Student: Which surface of the target does this binder cover? The target is a winged helix-turn-helix domain-containing protein from Solirubrobacterales, and the binder is a nanobody.

Target: MTVPTDAESPYGRPARDRTVLQALVDEPGATLEQLAAATGIAARVLAPTLWRLEEERRVVHEAHRWFATEE

Starting nanobody: QVQLVESGGGLVQAGGTLKLSCAASGSISIILLMAWYRQAPGKQRELVASIIRRGSTYYADSVKGRFTISKDNAENTLYLRMNSLKPEDTAVYYCKAILFGGGGREDYWGQGTQVTVSS

Co-folded model of the target and the binder:
């Protein structure tokens, strides 16, 4: 069995980041659950992605809701 | 150091309208998000509405269609226009700002303005 997508897709993280950011542009204030439903990305992958994007100042969270900063 | 000062609260009859203002001043770096929260006696503080730097908005279901959040970037002022007010909207309303400064995320709160809606 081959290794999962990250090992086989050098573009996985950038495409995922763009997908998450676009979902937040489309629905500002989405919860983690709403983002998982909207993007098809599992919550266990989304959570660390969102926290990393916040460290990069590309999103901010408030009251369990996420917002793109559009920087 | 950022200071937030709310104004515009007061007593109004049910069905009425109020406009709240929140003026931000001080050493303002980049404001990423501004929001209105409210807290009724005996209840937890809850998010009412927010607006991000580029203008996209969020509203809690309980106020959607009745309240409008907006901002004036030139004056660093946040507004909340509240229409069709109900007694259930009675609360202290707080302004919040989230900035990124040199040390990362910084959260600032105002001291609040009372809104009382009589039946």

Tutor: It covers the target's strands and neighboring loops and helices. Binder L33, I52, Y58 and I98 lie over a hydrophobic patch formed by target V60 and F67, while binder Y37, K96 and R105 surround the target's acidic E62. Numbering is sequential along each chain, not an antibody scheme. All structures and binding effects here are inferred by computation rather than measured.

Student: Binder G104, in CDR3, has no steady target contact. After G104M, how well does the nanobody bind?

Tutor: Probably about as well as before, by prediction. The methionine only grazes target R57, apparently adding little, so glycine stays.

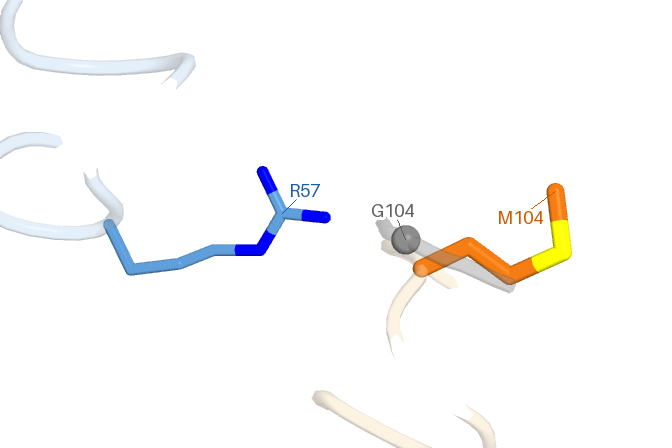
G104M beside target R57, with the old residue gray, the new orange and the target blue. Throughout, dashed lines are the polar contacts of just the one model drawn; the text goes by what most predictions agree on, which may be fewer bonds.

Student: Binder K96 forms a salt bridge with target E62, and R105 pairs with E54 and E62 and hydrogen-bonds to H61. Would K96I with R105E be worth keeping?

Tutor: No, predicted binding declines sharply, and no reliable binding arrangement emerges. Removing positive charges and adding a negative one beside target acids probably turns attraction into repulsion, though neither change is tested alone.

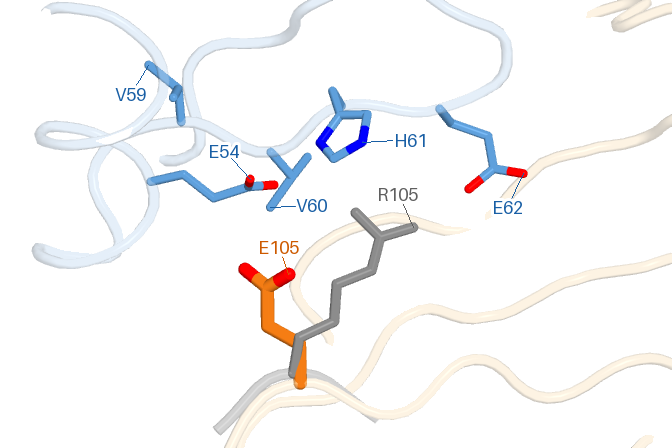
R105E with target E54, H61 and E62.

Student: Binder S50, in CDR2, brushes target F67. Would S50P give a firmer hold?

Tutor: No, the modelled hold is about as firm as before. Proline rests against F67 without evident benefit, so serine stays.

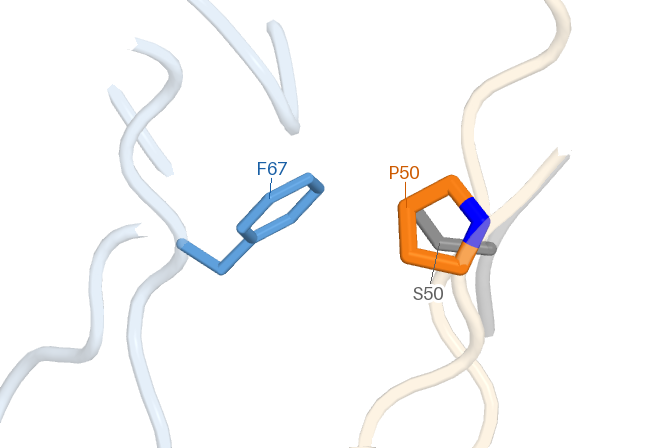
S50P beside target F67.

Student: Binder I52 sits against target F67, and F100 against target R57. Would you expect I52T with F100Y to help?

Tutor: Yes, the pair is predicted to help and enters the working design. Both residues keep their partners, and binder R54 gains contact with target E71. Added hydroxyls may suit partly exposed positions, but neither change can be credited separately.

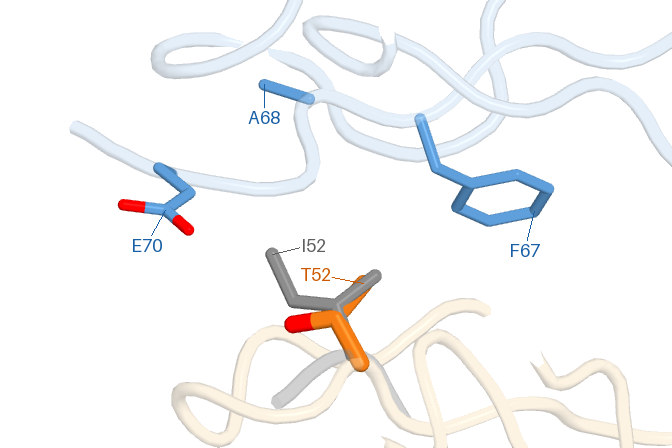
I52T with target F67, A68 and E70.

Student: In CDR1, I28 has no steady contact and L32 touches target T69. How is binding after I28T with L32V?

Tutor: Predicted to be better, so both are carried forward. T28 still has no steady partner, while V32 meets target V60 as well as T69. Binder L33 gains contact with target E62, Y58 with G29, and Y100 hydrogen-bonds to the backbone of target V59. The smaller valine may let the loops settle closer, though T28 could contribute.

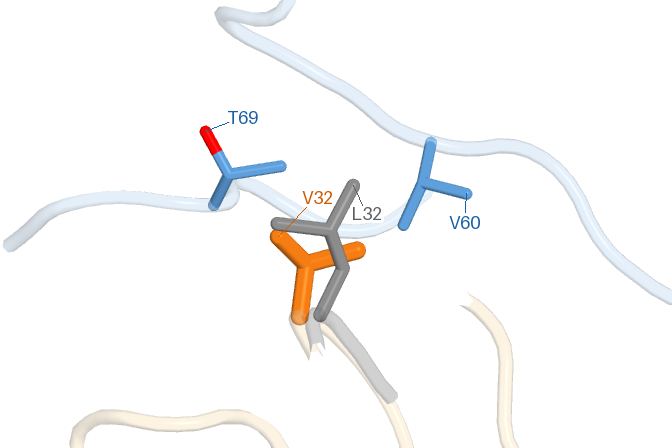
L32V with target V60 and T69.

Student: Binder T52 leans on target F67. Would T52V be worth adopting?

Tutor: Not especially; computed binding barely changes, and threonine stays. Valine keeps the F67 contact, while binder V32 loses target T69. The threonine hydroxyl seems dispensable.

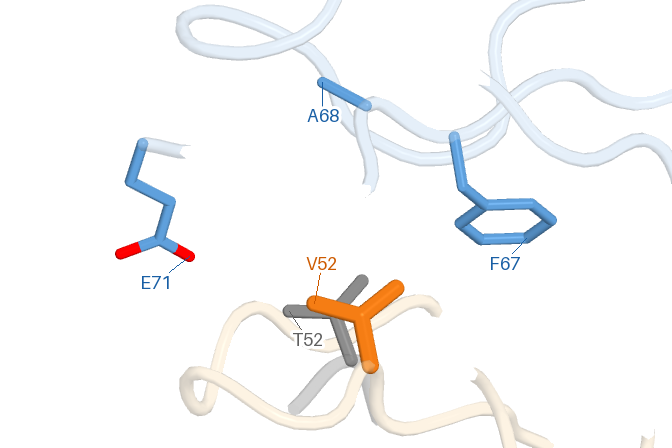
T52V with target F67, A68 and E71.

Student: Binder L33 contacts target V60, E62 and F67, while T57 skims target P28. With L33I and T57E, would the nanobody hold more firmly?

Tutor: No, less firmly in the prediction. I33 loses target E62, binder V32 loses target V60, and E57 still only skims P28. Isoleucine's branch near the backbone may disturb packing, or the added charge may be unwelcome.

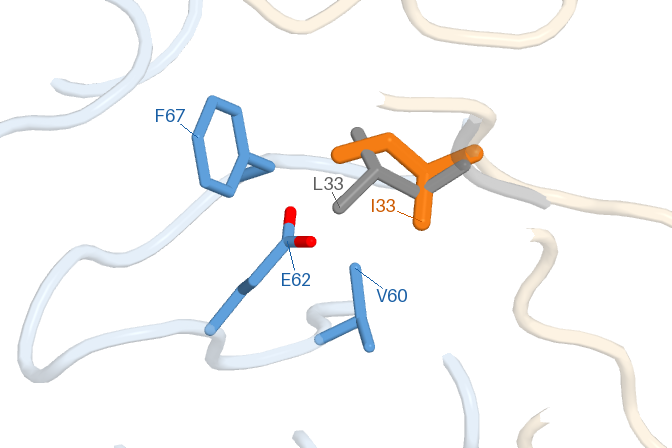
L33I with target V60, E62 and F67.

Student: Binder S56, in CDR2, touches target P28. Should S56R help engagement?

Tutor: Yes, it is expected to help, and it joins the working design. Arginine keeps P28 and reaches V25 on a target helix. Its long side chain probably covers nonpolar surface beyond serine's reach.

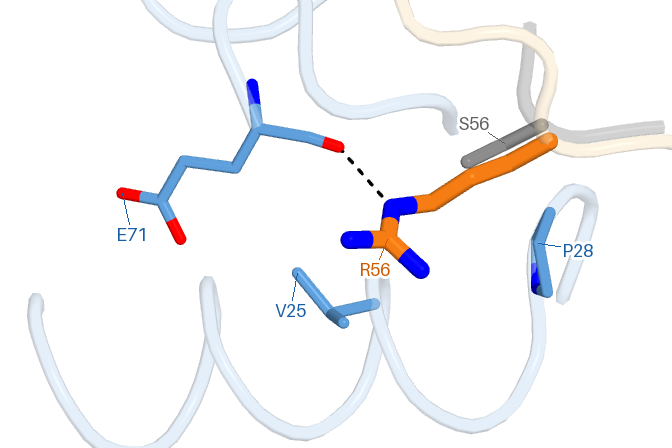
S56R with target V25, P28 and E71.

Student: The backbone of binder G101 hydrogen-bonds to target R57. How well does the design bind after G101L?

Tutor: About as well, as modelled, so glycine remains. Leucine finds no lasting contact and the hydrogen bond disappears, suggesting that bond contributes little.

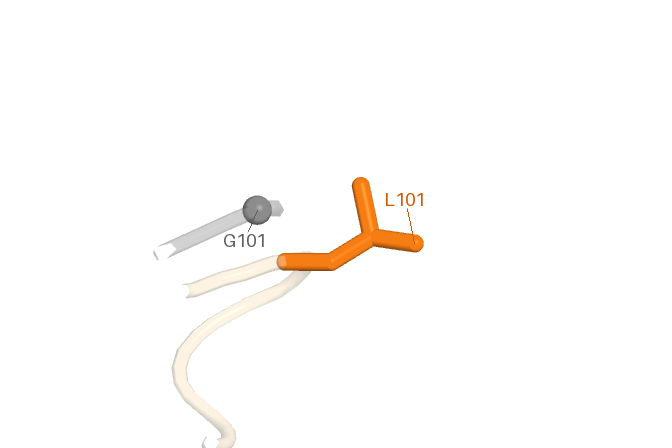
G101L, with no target residue near enough to draw.

Student: Binder Y100 lies against target R57 and V60 and bonds to the V59 backbone. Would Y100M be worth keeping?

Tutor: Not especially; predicted binding hardly moves. Methionine loses the hydrogen bond but touches target E54, R57 and V60, so packing may compensate. Tyrosine stays.

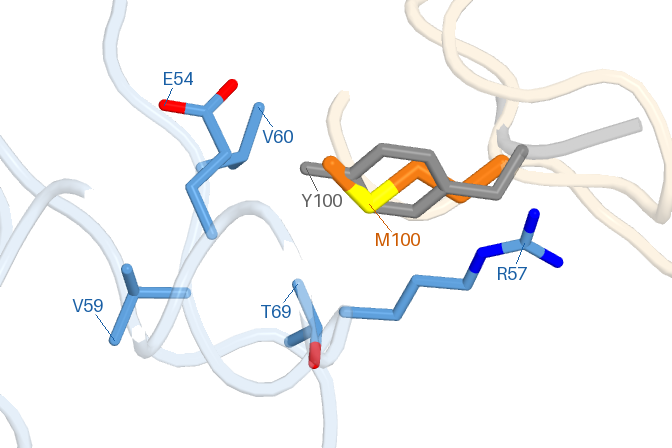
Y100M with target E54, R57, V59 and V60.

Student: Binder Y58 contacts target G29, R65 and F67 and hydrogen-bonds to R65, while Y100 still meets R57, V59 and V60. Would Y58L with Y100T tighten the hold?

Tutor: No, the predicted hold is far weaker. L58 retains only R65, and T100 merely grazes target R57, V60 and T69. Packing also disappears between binder L33 and target V60, S50 and F67, and R56 and V25. New hydrogen bonds link binder R56 to the V25 backbone and the binder G102 backbone to R57. Losing both rings probably loosens the interface, though their shares are unresolved.

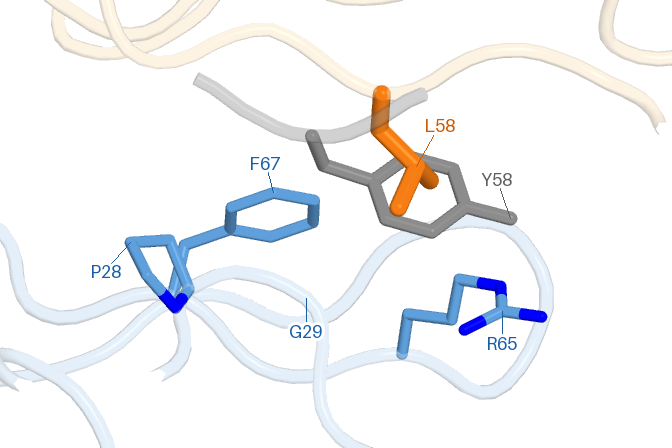
Y58L with target G29, R65 and F67.

Student: In the working design, S50 now rests against target F67. Would you expect S50D to help?

Tutor: No, it is predicted to hinder engagement greatly. Aspartate still meets F67 and binder R56 bonds to the target V25 backbone, but binder I98 loses target V60. The likely cost is burying a negative charge against a hydrophobic ring, near target E62.

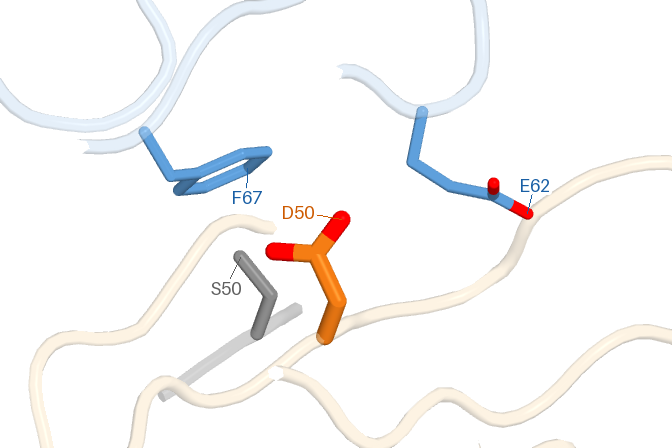
S50D with target E62 and F67.

Student: Back to binder Y100, against target R57 and V60 and bonded to V59. How is binding after Y100W?

Tutor: Probably much the same, by computation, so tyrosine remains. Like methionine, tryptophan contacts target E54, R57 and V60 without the backbone bond. Bulk seems to matter more here than a particular side chain.

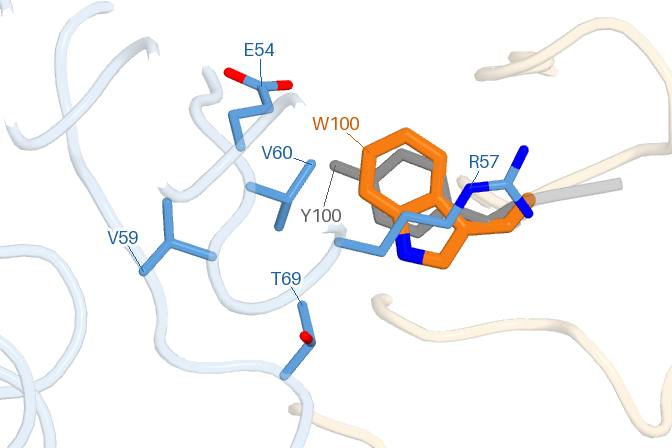
Y100W with target E54, R57, V59 and V60.

Student: Binder R56 lies across target V25 and P28. Would R56Q be worth adopting?

Tutor: No, computed binding declines. Glutamine keeps P28 but trades packing against V25 for a hydrogen bond to its backbone. Arginine's reach, and perhaps its charge near target E71, may explain why it beats both glutamine and serine.

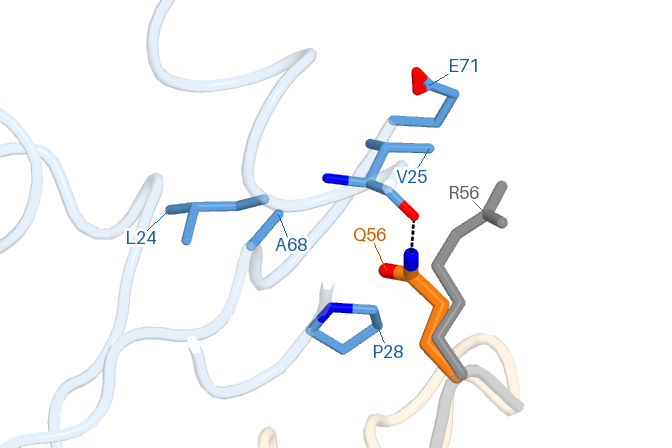
R56Q with target V25, P28 and E71.

Student: Binder G101 has its backbone bond to target R57, and E106 has no steady partner. Would G101L with E106L hold more firmly?

Tutor: No, about as firmly in the model, and neither is kept. Neither leucine makes lasting contact, and binder Y100 switches its hydrogen bond from target V59 to E54. Hydrophobic groups that miss the target apparently add nothing.

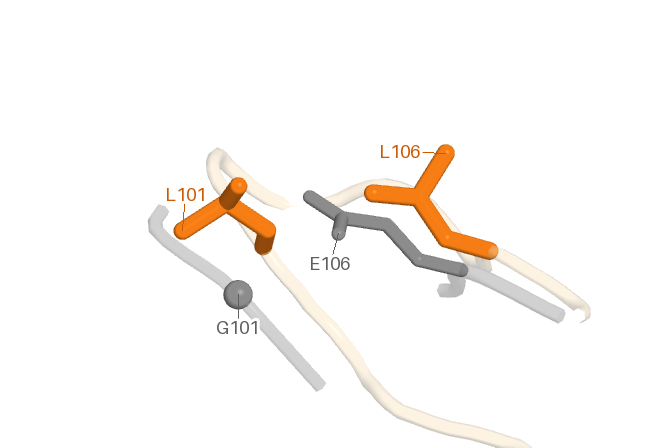
G101L and E106L, with no target residue near enough to draw.

Student: Binder T57 brushes target P28, and I98 sits against target V60 and E62. Should T57F with I98W help engagement?

Tutor: No, the pair is expected to hinder it. F57 still only brushes P28, while W98 keeps both partners and adds a hydrogen bond to E62. These contacts don't explain the decline.

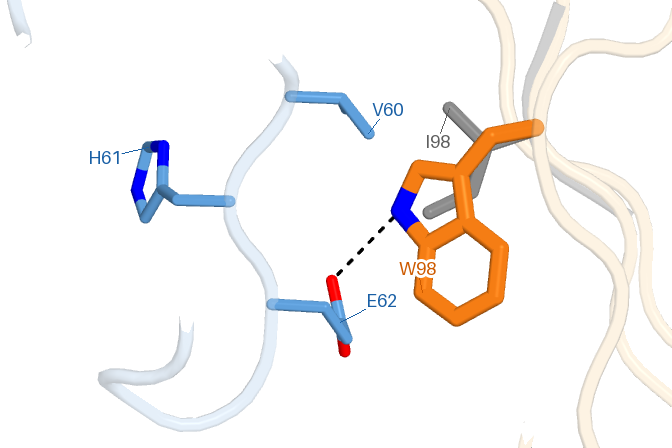
I98W with target V60, H61 and E62.

Student: Which design is best overall?

Tutor: The one carrying I28T, L32V, I52T, S56R and F100Y. It is predicted to bind far better than the start, with a confidently modelled interface.

Final nanobody: QVQLVESGGGLVQAGGTLKLSCAASGSTSIIVLMAWYRQAPGKQRELVASITRRGRTYYADSVKGRFTISKDNAENTLYLRMNSLKPEDTAVYYCKAILYGGGGREDYWGQGTQVTVSS

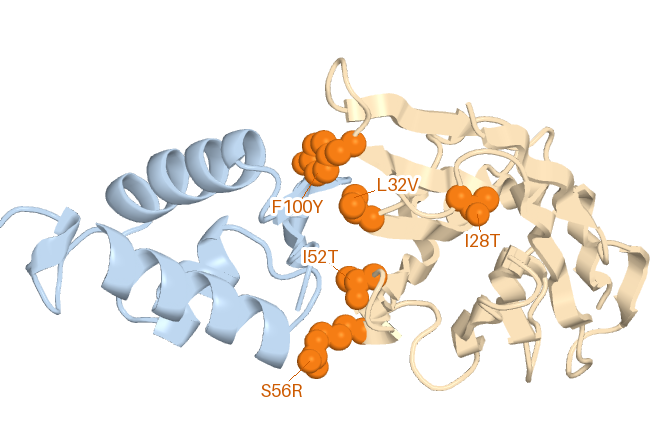
The final complex, with the target pale blue, the binder pale orange and changed side chains as orange spheres.

Student: What does this target want from a binder?

Tutor: The predictions favor positive binder residues K96 and R105 facing target E62, with R105 also reaching E54 and binder Y37 hydrogen-bonding to E62. They favor close packing over target V60 and F67 from binder V32, L33, I98, aromatic Y58, and threonine or valine at 52, though much of that evidence comes from paired changes. At the edges, they favor arginine at binder 56, reaching target V25 and P28, and a large side chain at binder 100, against target R57 and V60.

They argue against aspartate at binder 50, stripping the positive charges at 96 and 105, or shrinking 58 and 100 together. An extra hydrogen bond alone is no assurance of better predicted binding.